# Mutating an antibody Fv against a BlaI/MecI/CopY family regulator

The target is a transcriptional regulator of the BlaI/MecI/CopY family, possibly a single domain of it.

Target sequence: MISCDYSIFYMLFETDIYIMTGFKFDPAKEGLRKTLREYEELALRYLWSIGEEGAGSGKAWREVNEDLGAEKTISRASVIFFLNRMVDQGVLGFRDATGKGGHHRIYYPLMDERGYKKYVLKTIIDSMMRDFPEEAKETLLEF

Starting Fv: VH: QVQLVQSGAEVKKPGASVKVSCKAFGYTFTAFLLHWVRQAPGQGLEWVGWISLVLGVTNYAQKFQGRVTMTRDTSISTAYMELSRLRSDDTAVYYCARLGLNQPWEPIWGQGTMVTVSS VL: DIQMTQSPSSVSASVGDRVTIACRASESISSYLNWYQQRPGKAPQLLIYAASNLYSGVPSRFSGSGSGTDFTLTINSLQPEDFATYYCQQAQSNPLTFGGGTKLEIK

Backbone model:
Amino acid sequence: MISCDYSIFYMLFETDIYIMTGFKFDPAKEGLRKTLREYEELALRYLWSIGEEGAGSGKAWREVNEDLGAEKTISRASVIFFLNRMVDQGVLGFRDATGKGGHHRIYYPLMDERGYKKYVLKTIIDSMMRDFPEEAKETLLEF
Amino acid sequence: QVQLVQSGAEVKKPGASVKVSCKAFGYTFTAFLLHWVRQAPGQGLEWVGWISLVLGVTNYAQKFQGRVTMTRDTSISTAYMELSRLRSDDTAVYYCARLGLNQPWEPIWGQGTMVTVSS
Amino acid sequence: DIQMTQSPSSVSASVGDRVTIACRASESISSYLNWYQQRPGKAPQLLIYAASNLYSGVPSRFSGSGSGTDFTLTINSLQPEDFATYYCQQAQSNPLTFGGGTKLEIK
Repeated sequence: MISCDYSIFYMLFETDIYIMTGFKFDPAKEGLRKTLREYEELALRYLWSIGEEGAGSGKAWREVNEDLGAEKTISRASVIFFLNRMVDQGVLGFRDATGKGGHHRIYYPLMDERGYKKYVLKTIIDSMMRDFPEEAKETLLEF
Repeated sequence: QVQLVQSGAEVKKPGASVKVSCKAFGYTFTAFLLHWVRQAPGQGLEWVGWISLVLGVTNYAQKFQGRVTMTRDTSISTAYMELSRLRSDDTAVYYCARLGLNQPWEPIWGQGTMVTVSS
Repeated sequence: DIQMTQSPSSVSASVGDRVTIACRASESISSYLNWYQQRPGKAPQLLIYAASNLYSGVPSRFSGSGSGTDFTLTINSLQPEDFATYYCQQAQSNPLTFGGGTKLEIK
């Protein structure tokens, strides 16, 4: 399972193979769903619950599917894609671990839920400050 | 336009320190890790480390542990790499880069900063 | 640390030739391998990610294959703009490591 063909998955999942920054924000959604799909939120909440010990993609994948309920499933490849995206964004770290079948990644949070909320806010604010610095500064002072 | 712009070339003596800057334009600086990679003249690429720009958390290759410090100033979208106790074999072009670890993100490399260490 | 060994270190070829470049990891890296092209005086540019996926805008004459420890970059019908140095890079574990490079020169 771990050696699933990532290349086919990337081709089928991405409509524009280089423009995804890995960050989308929908202000109409509630809570962390503003930036995370359901399975993505479940994966992060699981990793936050176990902290620095972390988990491999198989364990995270099983926990996510258990929480999704009987009618929903998500592929292990989708979970791996998300975990690696979170590593690239500095939300998760990873370390190498050795076991049966060789090396595998252990993903662990670099921030807790509060930290992730701040990461989202900083990302949005930094983006606005880059393009609308005067308006962004004025607006932030009103809070 | 999305880019990383680095500070200019440096000439240093052995034992000195150098600090290279990397300023981001056209994208949200703190949303991604920033990597530093070096290349000695006529040689291959060598990873130095990464920094989480939002947290300031770093991961350095063991070869550089104790000599390298990566920092950032998010208010000006600028990252820094400082290398101390320079030796002649630290002579290299130093790149900052936004990389994906198996993701098709648009990779962005700085133009490189030549650091020459000579007596 | 995972060492990446590239071979050959250099190759001379003519336009139209087929060239293969090998990359071996000292430990299994699954498919966490990238290929870069670097032209003289320029920063590296991504060609292949996750062992076999072409990056956007990369010509189809480039292909990557392999998993585990043994990987290959193939260039079919070499073009003048392909004369450059090629690097593999593993992304399985920190520290990220690169192969020593393969310089492709015009014969």

The starting design has no well-defined seat on the target, so we begin without contacts to inspect. All structures and outcomes here are computed predictions, and real binding may differ.

Binder residues are marked VH or VL and numbered sequentially along each chain; unmarked residues are the target's. Each mutant is built from and compared with the current lead, initially the starting design.

## 1. VH G26E and VL N94I

VH Gly26 lies in CDR-H1 and VL Asn94 in CDR-L3, neither with an assignable partner. Following these mutations, the modelled complex is less stable, and we keep the starting design. The mutant cannot be placed reliably either, so contacts offer no explanation.

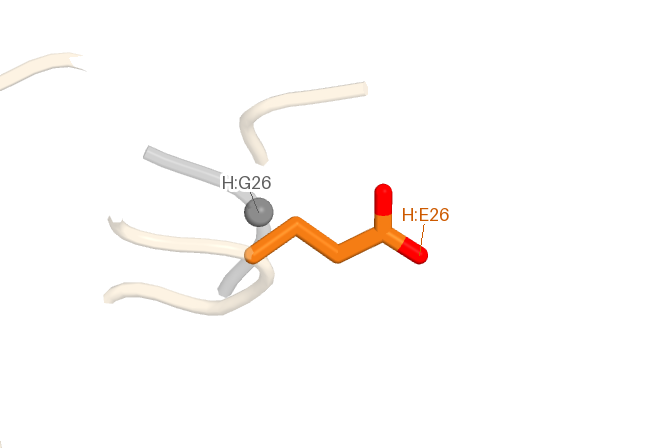
VH G26E, with the old binder laid onto the new pose: old side chain gray, new orange, and target residues, blue in other close-ups, too distant to draw. In every panel, a dashed line is a polar contact in that particular model; only those that persist from model to model count as bonds in the text.

## 2. VH V54F and VH N102H

Aromatic rings replace VH Val54 in CDR-H2 and VH Asn102 in CDR-H3, both still without defined partners. In summary, the pair is a large predicted improvement and becomes the current lead.

The Fv now settles into place. VH Phe54 rests against Met111 and the helical residues Lys118, Tyr119 and Lys122, where a tyrosine ring and aliphatic lysine stems should suit a phenyl group. VH His102 contacts Asn84 and hydrogen-bonds to Asp88 and Arg105. Either mutation, or both, could be responsible.

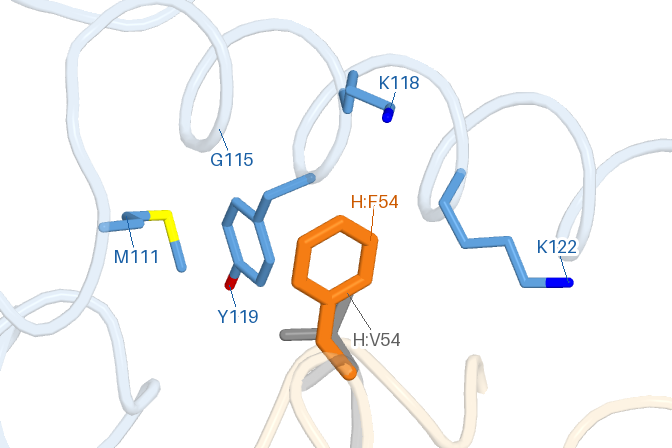
VH V54F beside target Met111, Gly115, Lys118, Tyr119 and Lys122.

## 3. VH S52Q and VH W105L

VH Ser52 in CDR-H2 grazes Gly90, while VH Trp105 in CDR-H3 lies against Gly22, Arg85, Asp88 and Gln89. All told, this mutant is predicted to bind more strongly, and both mutations carry forward.

VH Gln52 packs against Gly90 and hydrogen-bonds to its backbone. VH Leu105 only brushes Ile19, and contacts elsewhere with Phe81, Leu110 and Met111 disappear. Perhaps the new bond outweighs the lost packing, or the tryptophan fits awkwardly.

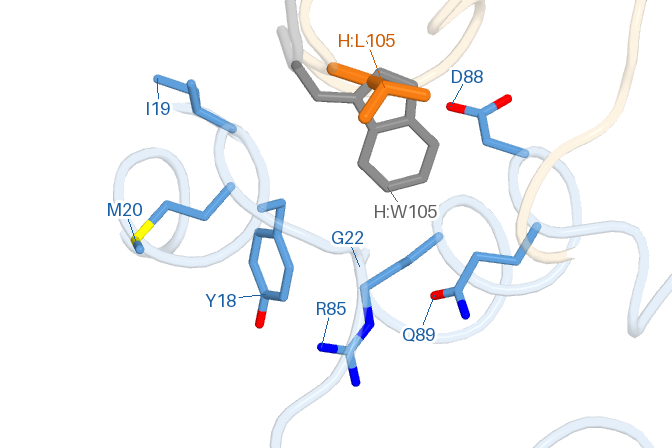
VH W105L with target Ile19, Gly22, Arg85, Asp88 and Gln89.

## 4. VH Q52W and VH P104Y

VH Gln52 holds the Gly90 backbone, and VH Pro104 in CDR-H3 leans on Ile19. For predicted binding, replacing them with large aromatics is very harmful, and the current lead stands. The Fv loses its defined placement, possibly through crowding, loss of the glutamine's bond or a looser CDR-H3.

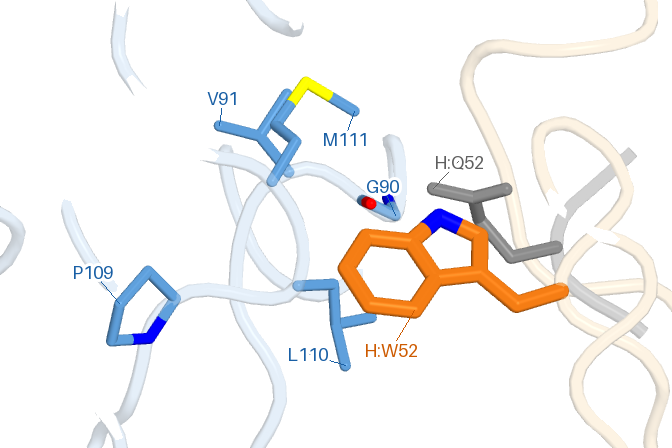
VH Q52W laid onto the earlier design's pose, near target Gly90, Val91, Leu110 and Met111.

## 5. VL A50L and VL S93G

VL Ala50 in CDR-L2 has no consistent partner; VL Ser93 in CDR-L3 touches Asp96 on a target strand. Carrying both mutations, the binder is expected to attach about as firmly, so neither is kept.

VL Leu50 still finds no partner, VL Gly93 skims Phe94 and Asp96, and VH Pro104 leaves Ile19. The serine's contact seems to contribute little.

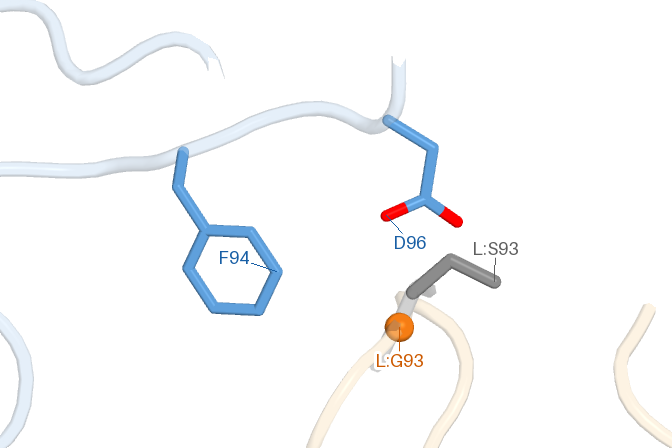
VL S93G beside target Phe94 and Asp96.

## 6. VH F54V and VH H102L

VH Phe54 covers Lys118, Tyr119 and Lys122. VH His102 contacts Asn84 and Phe94 and hydrogen-bonds to Asp88 and Arg105. Following these mutations, the computed complex is less stable, and both are dropped.

VH Val54 misses Lys118, and VH Leu102 retains only Asn84. New hydrogen bonds form elsewhere, but those from VH Thr28 to Arg130 and VL Tyr32 to Asn84 break. Reduced helix coverage and a leucine in polar surroundings are both plausible costs.

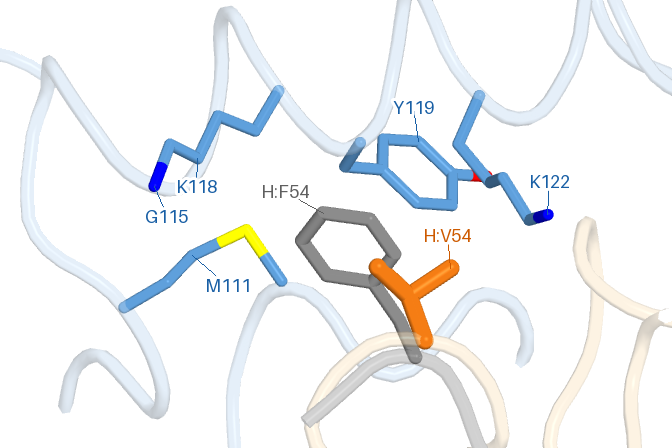
VH F54V with target Met111, Lys118, Tyr119 and Lys122.

## 7. VH F32S and VH Q103E

VH Phe32 in CDR-H1 sits against Thr21, Gly22 and Gln89. VH Gln103 in CDR-H3 lies along Arg85 and Asp88, its backbone bonded to the latter. In summary, this is a predicted setback, and the current lead stays.

VH Ser32 hardly reaches Asp88 and Gln89, VH Glu103 keeps only Arg85, and VH Pro104 loses Ile19. Serine probably leaves a gap, while glutamate may be repelled by Asp88.

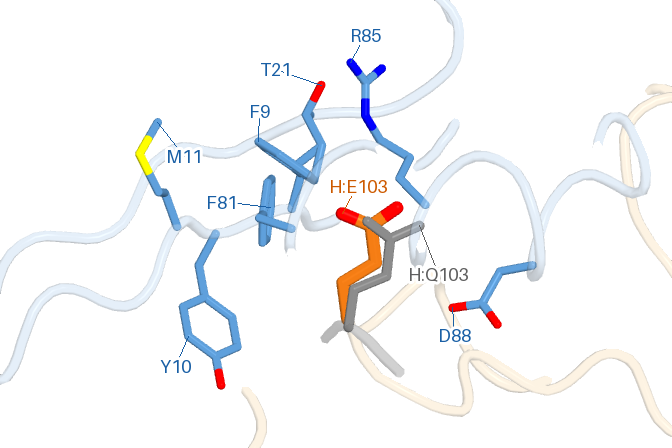
VH Q103E among target Thr21, Phe81, Arg85 and Asp88.

## 8. VH L55V and VH L99I

VH Leu55 in CDR-H2 contacts Met111, and VH Leu99 in CDR-H3 just reaches Asp88. All told, the mutant's predicted binding is scarcely different, and it is set aside.

VH Val55 preserves the Met111 contact, VH Ile99 has no lasting partner, and the backbone bond between VH Leu33 and Asp88 drops out. These conservative aliphatic swaps nevertheless appear tolerated.

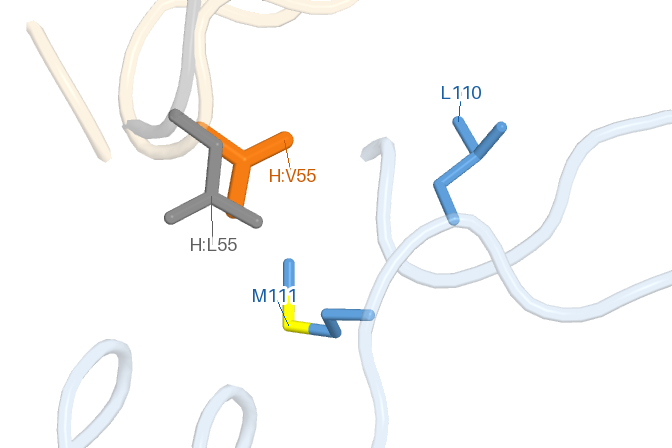
VH L55V next to target Leu110 and Met111.

## 9. VH H102N and VL N94Y

VH His102 engages Asn84, Asp88, Phe94 and Arg105, whereas VL Asn94 only grazes the target's Phe94. For predicted binding, the pair is beneficial, and this mutant becomes the current lead.

VH Asn102, the starting residue again, merely brushes Asn84. However, VL Tyr94 now packs against Phe94, and VH Gln103 gains a hydrogen bond to Asp88. Aromatic packing and that bond may more than replace the histidine's contacts, though neither mutation is tested alone.

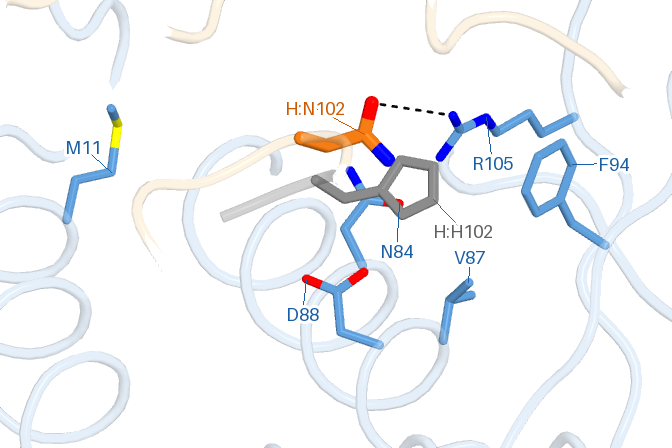
VH H102N with target Asn84, Asp88, Phe94 and Arg105.

## 10. VH Y27T and VH L55P

VH Tyr27 in CDR-H1 bonds to Arg130 through its backbone; VH Leu55 lightly touches Leu110 and Met111. Carrying these mutations, the binder is expected to attach far less firmly, so neither survives.

VH Thr27 keeps the backbone bond and VH Pro55 skims Met111. Yet VH Thr28 loses its bond to Arg130 and VH Phe32 leaves Gly22 and Gln89, while contacts form elsewhere with Lys122 and Thr123. The tyrosine may brace CDR-H1, and proline could also distort CDR-H2.

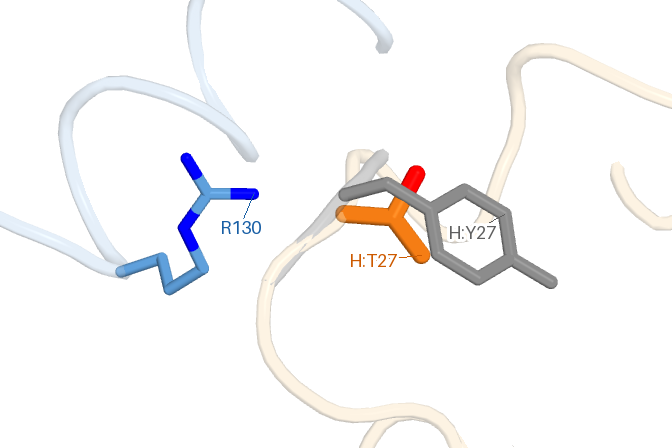
VH Y27T beside target Arg130.

## 11. VH L33N and VH Q52R

VH Leu33 in CDR-H1 bonds backbone to backbone with Asp88 and, like VH Gln52, lies against Gly90. Following these mutations, the modelled complex is far less stable, and we keep the current lead.

No reliable binding geometry remains. The close approach at Gly90 may tolerate neither a polar replacement for leucine nor a long, charged arginine, but their effects cannot be separated.

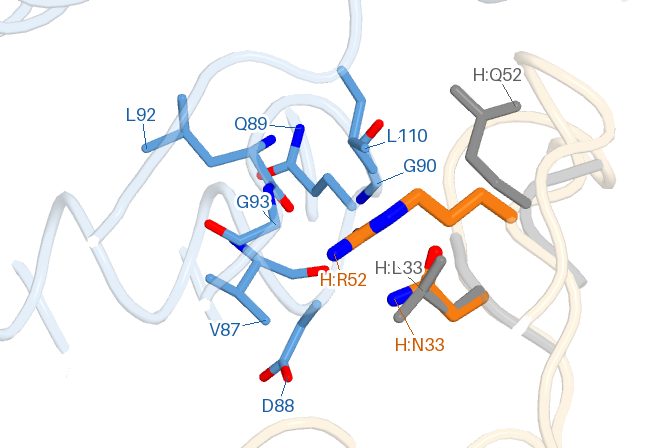
VH Q52R and VH L33N laid onto the earlier design's pose, near target Asp88, Gln89, Gly90 and Leu110.

## 12. VH L55Y and VL Q92M

Both original residues make only glancing contacts: VH Leu55 with Leu110 and Met111, and VL Gln92 in CDR-L3 with Phe94, Asp96, His103, His104 and Arg105. In summary, the computed change is neutral and is not adopted.

VH Tyr55 settles against Met111 and Gly115, and VH Trp50 against Leu110. VL Met92 contacts His103 and His104, with a backbone bond to Arg105. The contacts do not explain why this fuller interface brings no gain.

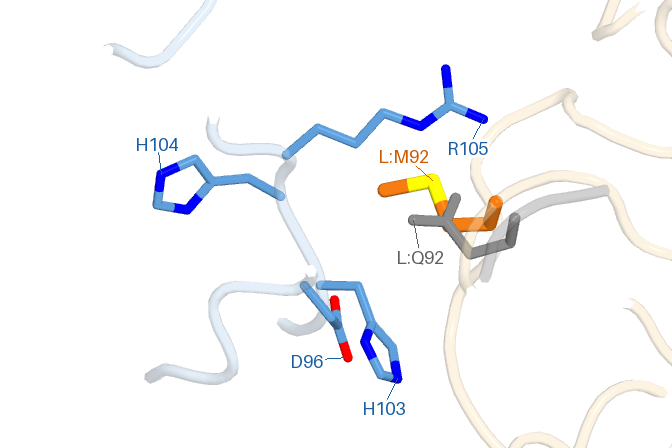
VL Q92M with target Asp96, His103, His104 and Arg105.

## 13. VH T28Q and VH F54V

VH Thr28 in CDR-H1 touches Thr123 and hydrogen-bonds to Arg130; VH Phe54 spans Lys118, Tyr119 and Lys122. All told, this mutant is predicted to bind more weakly and is dropped.

VH Gln28 keeps only Thr123, and VH Val54 only Tyr119. VH Gln52 also loses its bond to Gly90. New contacts with Phe23, Leu110 and Lys122 apparently cannot make up for these losses.

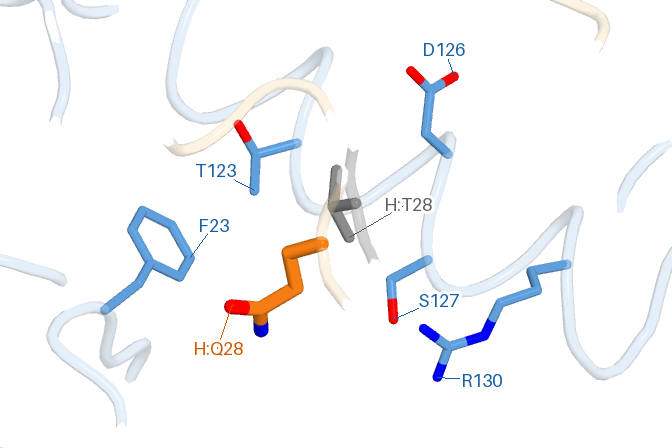
VH T28Q near target Phe23, Thr123, Asp126 and Arg130.

## 14. VH Y27V and VH L99Q

VH Tyr27 offers its backbone to Arg130, and VH Leu99 sits at the fringe of Asp88. For predicted binding, these mutations are very harmful, and the current lead holds.

VH Val27 retains the backbone bond, and VH Gln99 has no regular partner. The VH Thr28 bond to Arg130 breaks again, and VH Gln103 comes off Arg85. The damage looks indirect, as though the original side chains support their loops.

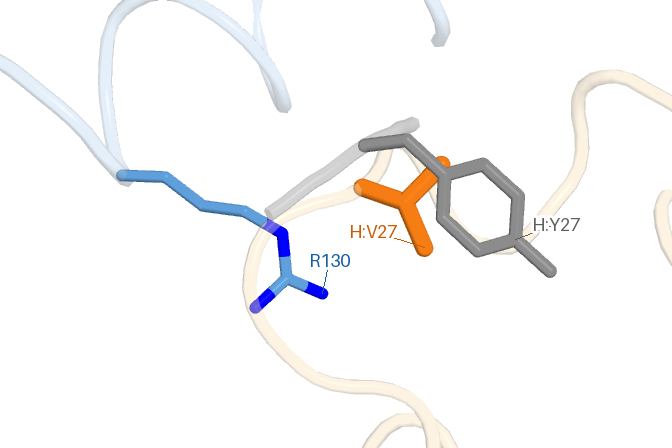
VH Y27V beside target Arg130.

## 15. VH F54R and VL Q92M

VH Phe54 lies across Lys118, Tyr119 and Lys122, while VL Gln92 skims the target's strands. Carrying this pair, the binder is expected to attach less firmly, so neither is retained.

VH Arg54 loses Tyr119 and sits against the lysines. VL Met92 contacts His103 and bonds to Arg105, while VH Gln103 trades its Asp88 bond for contacts with Phe81 and Asn84. Since VL Q92M also appears in neutral mutant 12, a positive charge among lysines is the likelier cause.

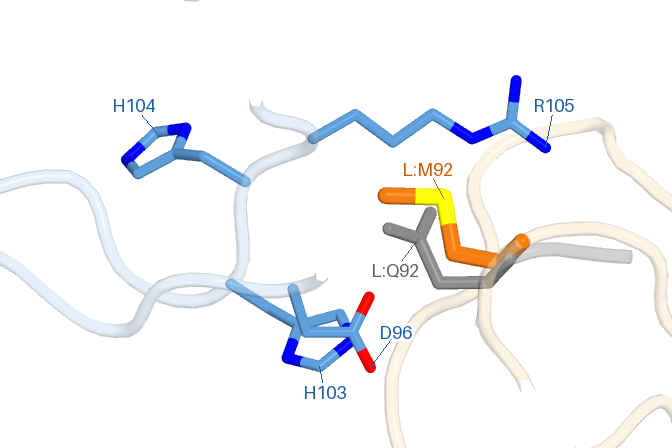
VL Q92M alongside target Asp96, His103, His104 and Arg105.

## 16. VH Q52F and VH P107D

VH Gln52 bonds to Gly90; VH Pro107 in CDR-H3 makes no persistent target contact. Following these mutations, the computed complex is far less stable, and both are discarded.

The Fv again has no dependable placement. Phenylalanine cannot supply the glutamine's hydrogen bond and may crowd the site, though aspartate could also unsettle CDR-H3.

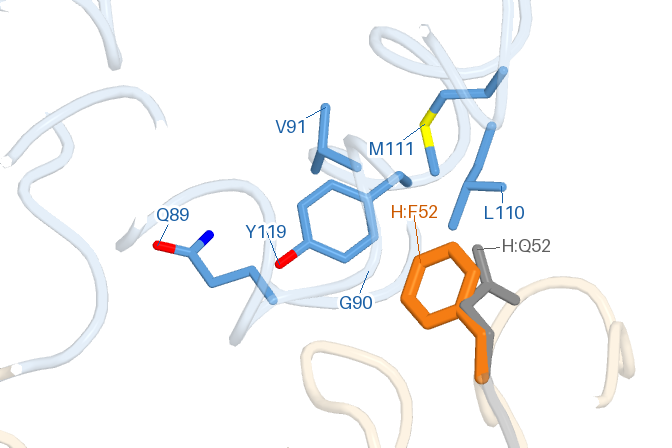
VH Q52F laid onto the earlier design's pose, near target Gly90, Leu110, Met111 and Tyr119.

## 17. VH Q52N and VH L53P

VH Gln52, bonded to Gly90, is shortened, and proline replaces VH Leu53, a CDR-H2 neighbour with no steady partner. In summary, the predicted change is neutral, and the current lead remains.

VH Asn52 still hydrogen-bonds to the Gly90 backbone, VH Pro53 stays unengaged, and packing appears elsewhere at Leu110, Met111 and Lys122. A shorter amide seems able to do the same job.

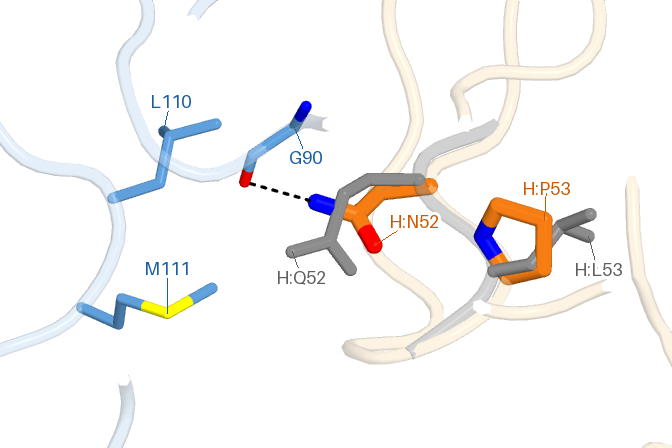
VH Q52N and VH L53P with target Gly90, Leu110 and Met111.

## The best design and what this target wants

Mutant 9 is the overall best, with far better predicted binding than the start. It carries VH S52Q, VH V54F, VH W105L and VL N94Y, with VH position 102 back at asparagine.

Final Fv: VH: QVQLVQSGAEVKKPGASVKVSCKAFGYTFTAFLLHWVRQAPGQGLEWVGWIQLFLGVTNYAQKFQGRVTMTRDTSISTAYMELSRLRSDDTAVYYCARLGLNQPLEPIWGQGTMVTVSS VL: DIQMTQSPSSVSASVGDRVTIACRASESISSYLNWYQQRPGKAPQLLIYAASNLYSGVPSRFSGSGSGTDFTLTINSLQPEDFATYYCQQAQSYPLTFGGGTKLEIK

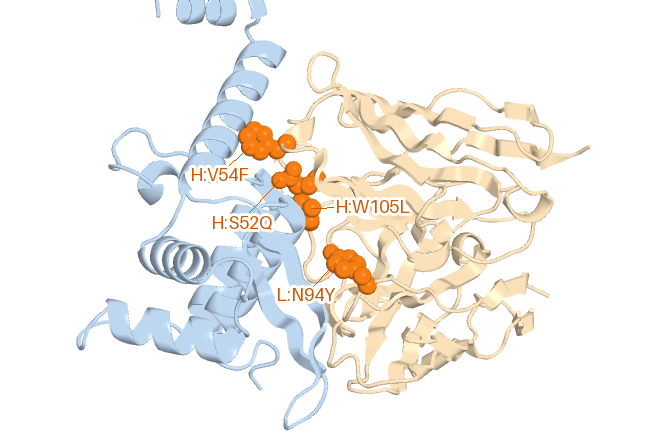
The whole final complex, target pale blue and binder pale orange, with side chains that differ from the start as orange spheres.

The predictions favor a binder that covers the target's helices with VH and its strands with VL. In CDR-H2, they prefer phenylalanine at VH 54, against Lys118, Tyr119 and Lys122, and a neutral amide at VH 52 to bond with the Gly90 backbone.

Asp88 is the polar centre of the modelled interface, bonded by the backbones of VH Leu33 and VH Leu101 and by VH Gln103, with aliphatic VH Leu105 alongside. In CDR-H1, the favored arrangement keeps aromatic VH Tyr27 and VH Phe32, with VH Thr28 bonded to Arg130. On the strands, it sets aromatic VL Tyr94 against Phe94, while VL Glu27 meets His103, and VL Tyr32 and the VL Ala91 backbone meet Arg105.

The predictions disfavor aromatics or arginine at VH 52, valine or arginine at VH 54, smaller residues at VH 27 or 32, polar ones at VH 33 or 99, and an acid at VH 103. They tolerate valine or tyrosine at VH 55, and extra contacts alone do not ensure a gain. Because the mutations all come in pairs, each single-position preference remains an inference.